A lone phenylalanine sits just before the C-terminal tail of the thiamine biosynthesis protein ThiS from Chlorobiaceae, and the antibody Fv in this run was built around it. The structures and binding changes described here were all computed, and none was measured.

Target: MITITLNGRQREIQEGSTVEDILSIIGAEKQRVAVVVNENIVYPEKRGSVLLREKDQVEVLSFVAGG

Starting Fv: VH: EVQLVESGGGLVQPGGSLRLSCAASGFTIDYNSIHWVRQAPGKGLEWVASIILAIGDKSYADSVKGRFTISADTSKNTAYLQMNSLRAEDTAVYYCARWNGQYPNGGEPTDRLDYWGQGTLVTVSS VL: DIQMTQSPSSLSASVGDRVTITCRASQSISNYLAWYQQKPGKAPKLLIYSASNLQSGVPSRFSGSRSGTDFTLTISSLQPEDFATYYCQQSDELPLTFGQGTKVEIK

This is the structural model for those sequences.
């Protein structure tokens, strides 16, 4: 288990989790979001390969639905 | 300190064009969406357009589709609204505003337009 | 498009009064509702987001609540600086839509 900060709250996740795994856990995997890890944008095509590490700062930003 | 400053408004004849700028400071537009909202004299607020750089998305109100184009230049931290084929009913103060929201992580939604510029007046008149 | 119906369109009140402004959405918008204050010649200022959350720096005399599709902005003790027009705004879907506004005048 490692600890990250997700949208300002600490969260324990399994070691070896990817950005895509975190999006799946919070229900955001098919939502209009931007993901920022340690101030770097992680684009959709990279989310399955970017590993999260102890103390990573993760922001998942939402946008208004387009209808 | 978060600030948005609009510029580029003025007097233009029907059918003319103007380009509005929204210069941002205290945050980077790369992560947030920018929205344009207008207010005709003595009237309420009307959403016009938005740009979300992080996902390459642009949206427009039906009243301006095909005439207005929203864009941004990240090197200048500035969003733009190109307004073509202007009509009298486009006369308004144009505001840019920052959308701020985080996807819920066990909490309530935070989606909002939290900072607005001072506005720039566009007058479309013969 | 989601219509936001705001009432009253104007009101007059004395300093110290409790003021209530209501806004009704034409469909469910969950808690995706914000309240703004606008003074003449100025941009709107965010007061409340997500129906009831107070924006940082906004006095605690302002509060928001929801019952179904009805939303309420309350000013618990009106101050002279609260003379302004107030707008609700749904943020559930594009196009973003605003109520017609409520002008609050100090007696």
């Amino acid at each position: 288990m490692i600890t990250i900060t997700l949208n300002g709250r600490q969260r324990e996740i399994q070691e070896g989790s990817t950005v895509e795994d975190i999006l799946s856990i919070i229900g955001a995997e098919k939502q209009r979001v931007a993901v920022v890890v340690n101030e770097n944008i992680v684009y959709p095509e990279k989310r399955g390969s970017v590993l999260l590490r102890e103390k990573d700062q993760v922001e998942v930003l939402s946008f208004v639905a387009g209808g | 300190e978060v600030q948005l400053v609009e510029s580029g408004g003025g007097l233009v004849q029907p059918g003319g064009s103007l380009r509005l700028s929204c210069a941002a400071s205290g945050f980077t537009i790369d992560y947030n969406s920018i929205h344009w909202v207008r207010q005709a004299p003595g009237k309420g607020l009307e959403w016009v357009a938005s740009i979300i750089l992080a996902i390459g998305d642009k949206s427009y109100a039906d009243s301006v589709k095909g005439r207005f184009t929203i864009s941004a230049d990240t090197s200048k931290n500035t969003a733009y609204l190109q307004m073509n084929s202007l009509r009298a009913e486009d006369t308004a103060v144009y505001y840019c505003a920052r959308w701020n929201g985080q996807y819920p992580n066990g909490g309530e939604p935070t989606d909002r337009l939290d900072y607005w510029g001072q506005g720039t007046l566009v007058t479309v008149s013969s | 498009d989601i219509q936001m119906t705001q009432s009253p369109s104007s009101l007059s009140a004395s300093v110290g009064d409790r003021v209530t402004i209501t806004c009704r959405a034409s469909q469910s918008i969950s808690n995706y509702l914000a309240w703004y204050q606008q003074k003449p010649g100025k941009a709107p200022k965010l007061l409340i987001y997500s129906a009831s959350n107070l924006q940082s720096g906004v006095p605690s005399r302002f509060s928001g609540s929801r019952s179904g599709t009805d939303f309420t902005l309350t000013i618990s003790s009106l101050q002279p600086e609260d003379f302004a027009t107030y707008y609700c705004q749904q943020s559930d879907e594009l196009p973003l839509t605003f109520g017609q506004g409520t002008k609050v005048e100090i007696k």

Numbering runs sequentially along each chain. Antibody residues are marked HC (heavy chain) or LC (light chain), and unmarked residues belong to ThiS.

In the starting model, that phenylalanine, Phe63, lay against HC Ser33, HC Ile52 and HC Trp99. CDR-H3 ran along the strand leading up to it and reached toward Leu6 and Arg11, while CDR-L3 met the tail. Each step was compared with the parent, the best design up to that point.

## Step 1: HC 106 and LC 96

HC G106Y + LC L96E decreased predicted affinity. Both positions were peripheral: HC Gly106 in CDR-H3 only brushed Arg9, and LC Leu96 in CDR-L3 grazed Val64. The variant could not be placed reliably on the target. Losing a flexible glycine or putting a charge beside a valine might each have carried a cost.

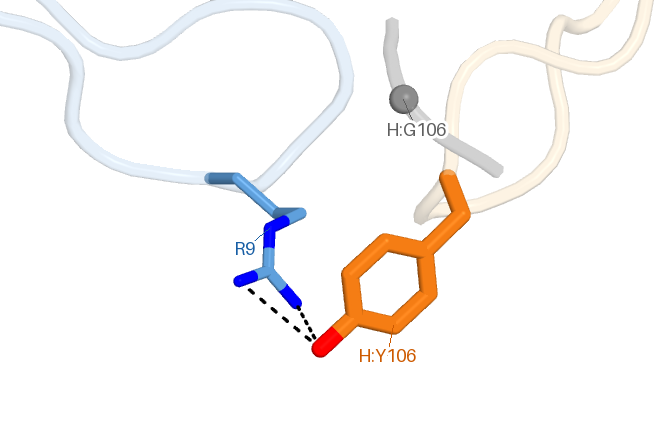
HC G106Y near Arg9, with the old side chain in gray, the new one in orange and target residues in blue. In every panel, a dashed line is a polar contact in that particular model; the description keeps to bonds found in a majority of the models.

## Step 2: HC 31 and 107

HC Y31F + HC G107P gave a poorer predicted binder. HC Tyr31 in CDR-H1 had rested on Val36 and Ile41 and hydrogen-bonded to the Glu39 backbone, while HC Gly107 lay at the edge of Arg9. No dependable model of the complex emerged. Phenylalanine lacks the hydroxyl for that bond, but proline could equally have strained CDR-H3.

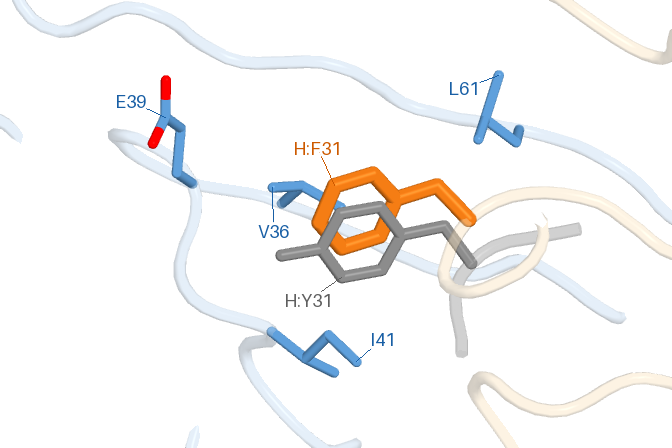
HC Y31F with Val36, Glu39, Ile41 and Leu61.

## Step 3: HC 105 and LC 92

HC N105D + LC D92Y was predicted to stabilize the complex, and the pair became the parent. HC Asn105 in CDR-H3 had hydrogen-bonded to Leu6, Arg9 and Arg11. Aspartate traded these bonds for a salt bridge with Arg11 and contact with Ile26, and HC Ile55 picked up Arg32. At LC 92, old and new residues alike only skimmed Val64 and Ala65. A carboxylate facing an arginine is the natural explanation, although the swaps were not tested apart.

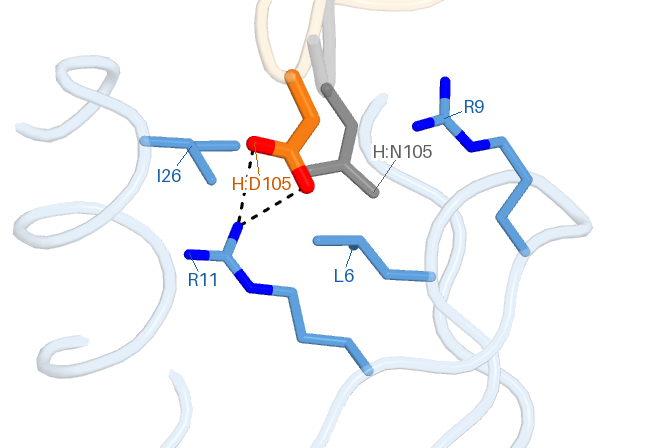
HC N105D with Leu6, Arg9, Arg11 and Ile26.

## Step 4: HC 103, 105 and 111

With HC Y103K + HC D105N + HC D111G, predicted affinity fell sharply. HC Tyr103 had been deeply engaged, nestled among Ile26, Gly27, Ala28, Gln31, Val33, Val60 and Ser62. It also hydrogen-bonded to the Gly27 backbone and, through its own backbone, to Asn7 and Val60. Lysine is a poor substitute for a ring in such a largely nonpolar pocket. The other swaps removed the groups that bound Arg11 and Ser62, so blame could not be apportioned, and the binding mode was left uncertain.

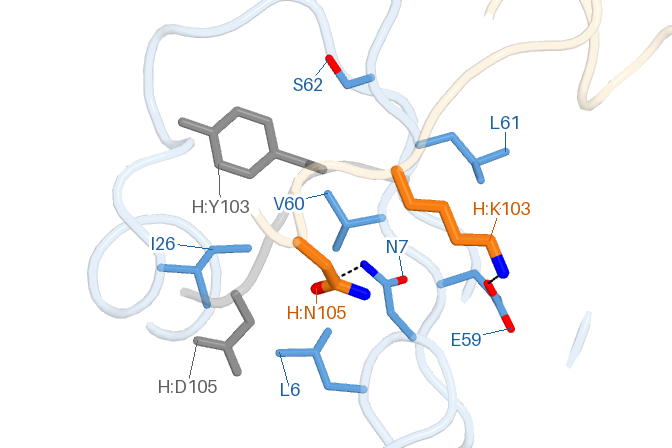
HC Y103K + HC D105N with Leu6, Asn7, Ile26, Val60 and Ser62.

## Step 5: HC 33 and 103

HC S33I + HC Y103T was computed to be strongly unfavorable. The variant found no convincing fit. Threonine is probably too short to fill the tyrosine's pocket, and isoleucine may have crowded Phe63 where the small HC Ser33 had touched it.

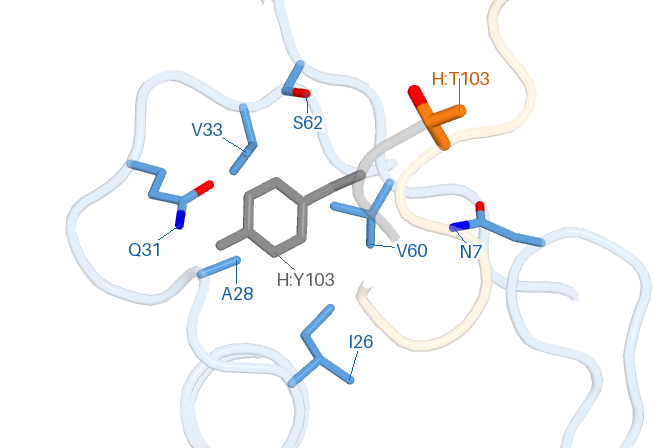
HC Y103T with Ile26, Ala28, Gln31, Val33 and Val60.

## Step 6: HC 99 and LC 94

HC W99I + LC L94A made a much poorer predicted binder. HC Trp99 in CDR-H3 had covered Phe63 and Val64 and hydrogen-bonded to the Ser62 backbone. LC Leu94 in CDR-L3 had lain along Val64 and Gly66, with a backbone bond to Ala65. The new complex was too uncertain to read, but both swaps shrank the nonpolar surface offered to the tail, and isoleucine has no side-chain hydrogen-bond donor.

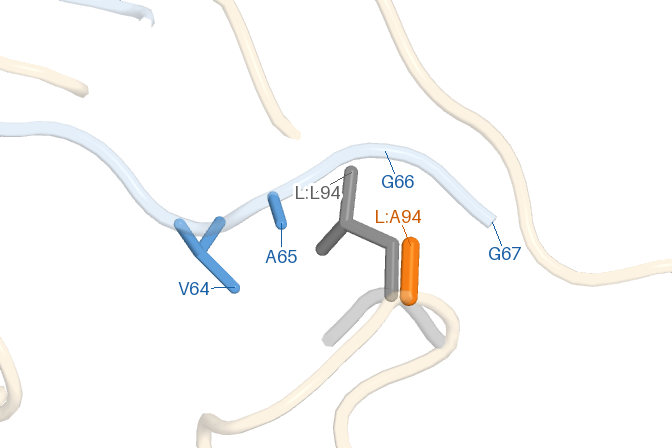
LC L94A laid onto the parent's pose, with Val64, Ala65, Gly66 and Gly67.

## Step 7: HC 33, 102 and 103

HC S33T + HC Q102Y + HC Y103V was predicted to destabilize the complex severely, and no reliable arrangement was found. The swaps altered the contact with Phe63, the glutamine beside Asn7 and the pocket tyrosine. Valine is nonpolar but presumably lacked the reach, and a tyrosine one position earlier did not rescue the design.

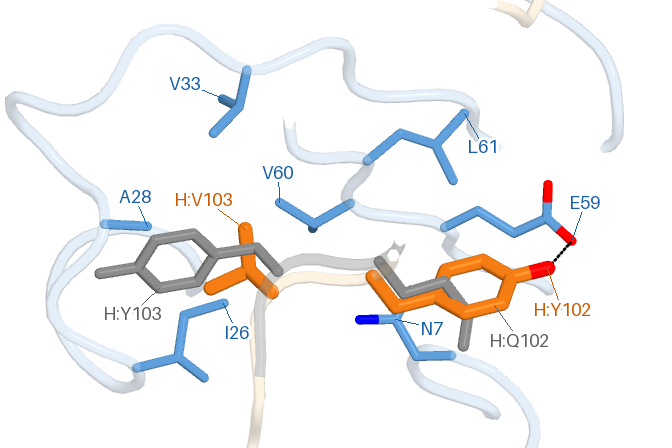
HC Y103V + HC Q102Y with Asn7, Ile26, Ala28, Val33 and Val60.

## Step 8: HC 52, 57 and 99

Predicted affinity increased with HC I52F + HC D57E + HC W99Y, and all three were carried forward. In CDR-H2, HC Phe52 kept isoleucine's contact with Phe63 and extended to Val33 and Ala34. The longer HC Glu57 preserved the salt bridge to Arg32 and also lay against that side chain. HC Tyr99 still covered Phe63 and Val64, with its hydrogen bond now going to the backbone of Val64 instead of Ser62.

Nearby, HC Asp30 bonded to Tyr43, HC His35 reached Phe63 and HC Ile55 reached Pro44, while LC Leu94 lost its bond to Ala65. Fuller packing around Phe63 and Arg32 plausibly outweighed that loss.

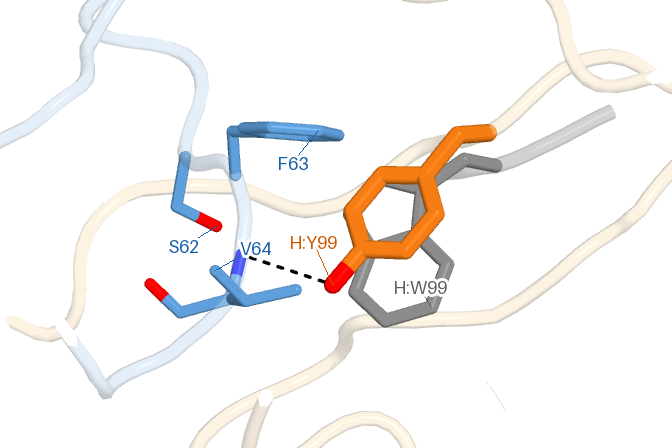
HC W99Y with Ser62, Phe63 and Val64.

## Step 9: HC 35 and LC 94

HC H35Q + LC L94I was computed to be favorable and became the parent. HC Gln35 in CDR-H1 touched Phe63 as histidine had, and LC Ile94 kept Phe63 but let go of Val64. HC Phe52 exchanged Val33 for Leu61 and Ser62, and HC Ile55 took up Val33. HC Asp30 lost its bond to Tyr43, and HC Ser33 left Phe63. This reshuffling did not clearly explain the gain.

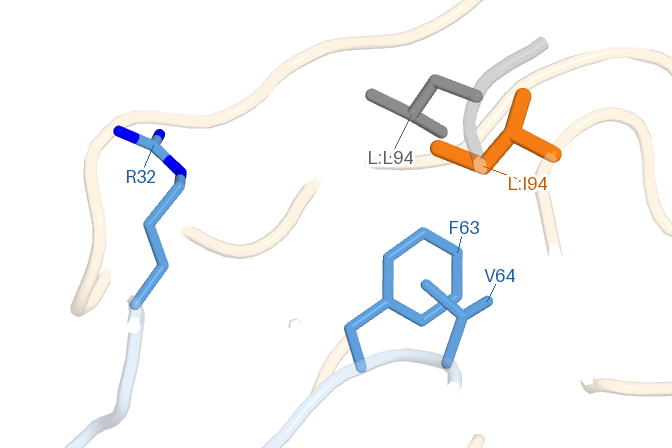
LC L94I with Arg32, Phe63 and Val64.

## Step 10: HC 99 and LC 91

HC Y99I + LC S91A lowered predicted affinity steeply, leaving no trustworthy model. HC Tyr99 had contacted Phe63 and bonded to the Val64 backbone, whereas LC Ser91 had been only on the fringe of Val64 and Ala65. Together with step 6, this suggested that HC 99 needs an aromatic side chain able to donate a hydrogen bond, although isoleucine was never tried alone.

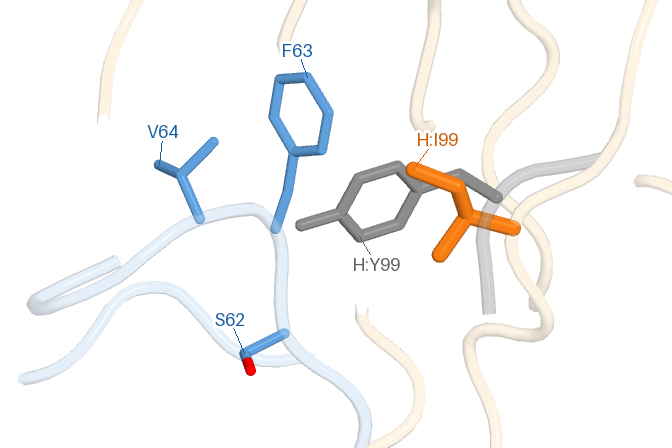
HC Y99I laid onto the parent's pose, with Ser62, Phe63 and Val64.

## Step 11: HC 31 and LC 32

HC Y31R + LC Y32F yielded a better predicted binder, and both swaps were kept. HC Arg31 gave up tyrosine's contact and hydrogen bond with Glu39, but retained Val36 and Ile41, added Leu61 and formed a salt bridge with Glu59. Arginine suits such a spot because its aliphatic stem can lie across nonpolar residues while its tip reaches an acid. LC Phe32 in CDR-L1 met Ala65 just as tyrosine had, making the arginine the likelier contributor.

Elsewhere, HC Asp30 gained Ile41 and HC Ser33 returned to Phe63. HC Phe52 exchanged Leu61 and Ser62 for Arg32, and HC Ile55 lost Val33.

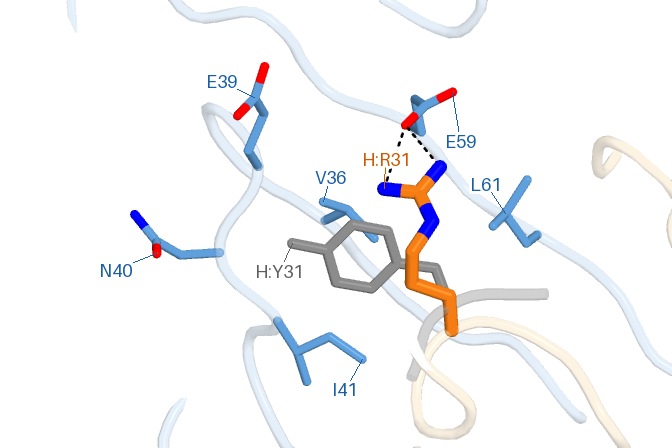
HC Y31R with Val36, Glu39, Ile41, Glu59 and Leu61.

## Step 12: HC 103 and LC 32

HC Y103H + LC F32L was predicted to be highly destabilizing. HC His103 lay outside the tyrosine's pocket, against Asn7, Glu59 and Leu61, and hydrogen-bonded to Glu59. LC Leu32 scarcely reached Ala65. The Fv shifted on the target: CDR-H2 gained some contacts, but HC Arg31 lost its salt bridge, and HC Ser33 and HC Gln35 came off Phe63. A smaller, more polar ring apparently could not anchor the loop as tyrosine did.

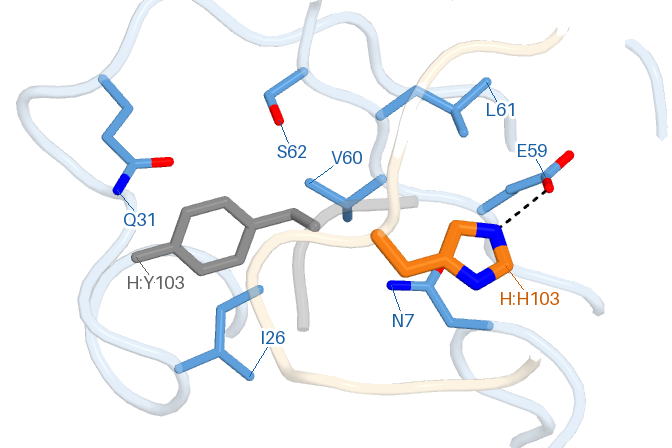
HC Y103H with Asn7, Ile26, Glu59, Val60 and Leu61.

## Step 13: HC 31 and 54

A large drop in predicted affinity followed HC R31P + HC A54P. HC Pro31 kept Val36 and Leu61 but lost Ile41 and the Glu59 salt bridge, while HC Pro54 touched Ala34 as alanine had. HC Phe52 gained Ser62, but HC Asp30 left Ile41, and HC Ser33 and HC Gln35 left Phe63. The missing charge and a stiffened CDR-H1 may both have mattered.

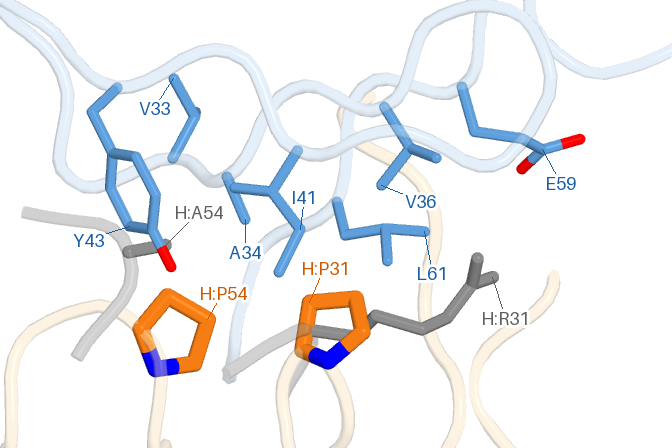
HC R31P + HC A54P with Ala34, Val36, Ile41, Glu59 and Leu61.

## Step 14: HC 31, 33 and 57

HC R31H + HC S33P + HC E57D was computed to be unfavorable. HC His31 held only Val36, with no bridge to Glu59. HC Pro33 still touched Phe63, and HC Asp57 kept the Arg32 salt bridge without glutamate's extra packing. HC Phe52 lost Arg32, and the hold of HC Tyr99 and HC Gly101 on Ser62 loosened. New contacts from LC Phe32 and LC Tyr92 to Gly66 evidently did not compensate for these losses.

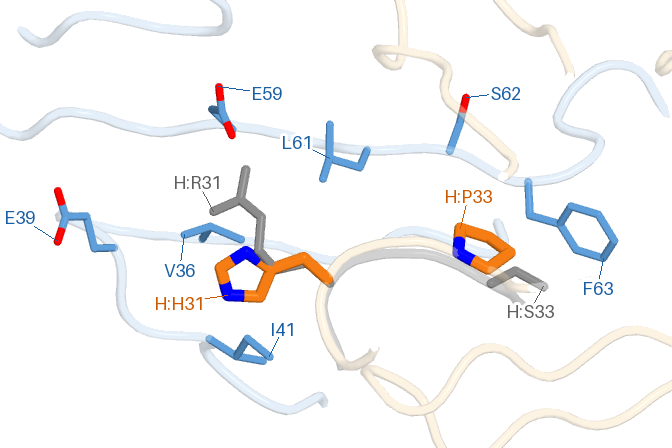
HC R31H + HC S33P with Val36, Ile41, Glu59, Leu61 and Phe63.

## Step 15: HC 53, 55 and 102

HC L53F + HC I55R + HC Q102E produced a far poorer predicted binder, whose placement was uncertain. HC Leu53 had only grazed Tyr43, HC Ile55 had rested on Arg32 and Pro44, and HC Gln102 had lain against Asn7. An arginine next to Arg32 could have been repelled, although the other swaps cannot be ruled out.

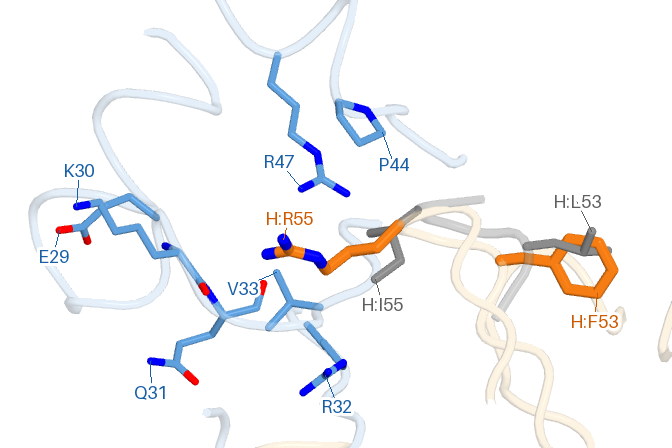
HC I55R + HC L53F laid onto the parent's pose, with Arg32, Pro44 and Arg47.

## Step 16: HC 52 and 53

HC F52W + HC L53W greatly decreased predicted affinity. HC Trp52 kept Val33, Ala34 and Phe63 and exchanged Arg32 for Leu61 and Ser62, while HC Trp53 remained marginal to Tyr43. HC Ala54 lost Ala34, HC Tyr99 lost Ser62, and HC Gly101 lost a hydrogen bond to Ser62. The added bulk seemed to displace neighboring contacts.

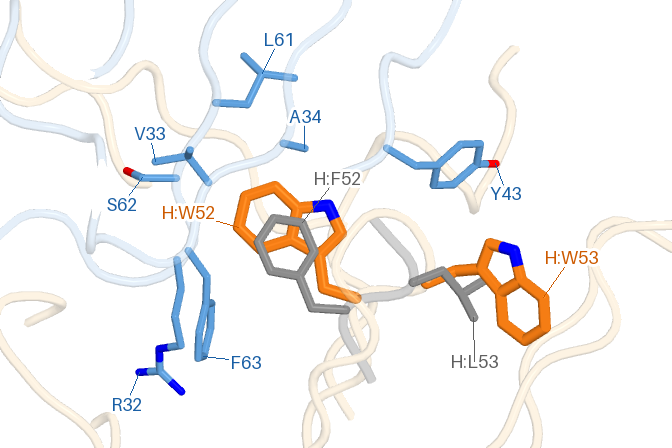
HC F52W + HC L53W with Arg32, Val33, Ala34, Tyr43, Ser62 and Phe63.

## What ThiS wants from a binder

The best design came from step 11 and carried the swaps of steps 3, 8, 9 and 11. It was a far better predicted binder than the start, with a confidently modelled interface.

Final Fv: VH: EVQLVESGGGLVQPGGSLRLSCAASGFTIDRNSIQWVRQAPGKGLEWVASIFLAIGEKSYADSVKGRFTISADTSKNTAYLQMNSLRAEDTAVYYCARYNGQYPDGGEPTDRLDYWGQGTLVTVSS VL: DIQMTQSPSSLSASVGDRVTITCRASQSISNFLAWYQQKPGKAPKLLIYSASNLQSGVPSRFSGSRSGTDFTLTISSLQPEDFATYYCQQSYEIPLTFGQGTKVEIK

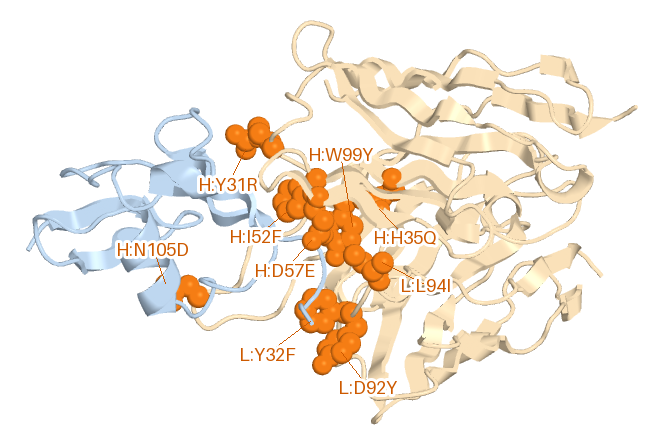
The final complex, with ThiS in pale blue, the Fv in pale orange and side chains that differ from the start as orange spheres.

Because swaps always came in groups, the preferences at single positions are inferences. The predictions favored tyrosine at HC 103, filling the pocket lined by Ile26, Val33 and Val60. Every variant that replaced it fared far worse. They also favored enclosing Phe63 with phenylalanine at HC 52 and a hydrogen-bonding aromatic at HC 99, supported by HC Ser33, HC Gln35 and LC Ile94. HC Gly101 and HC Asp111 held Ser62 through hydrogen bonds.

Around this core, the predictions favored complementary charges: HC Asp105 for Arg11, HC Glu57 for Arg32 and HC Arg31 for Glu59, the last two long enough to pack as well. They disfavored variants with isoleucine at HC 99, short side chains at HC 31, a positive charge at HC 55, tryptophans at HC 52 and 53, or new prolines in the heavy-chain loops.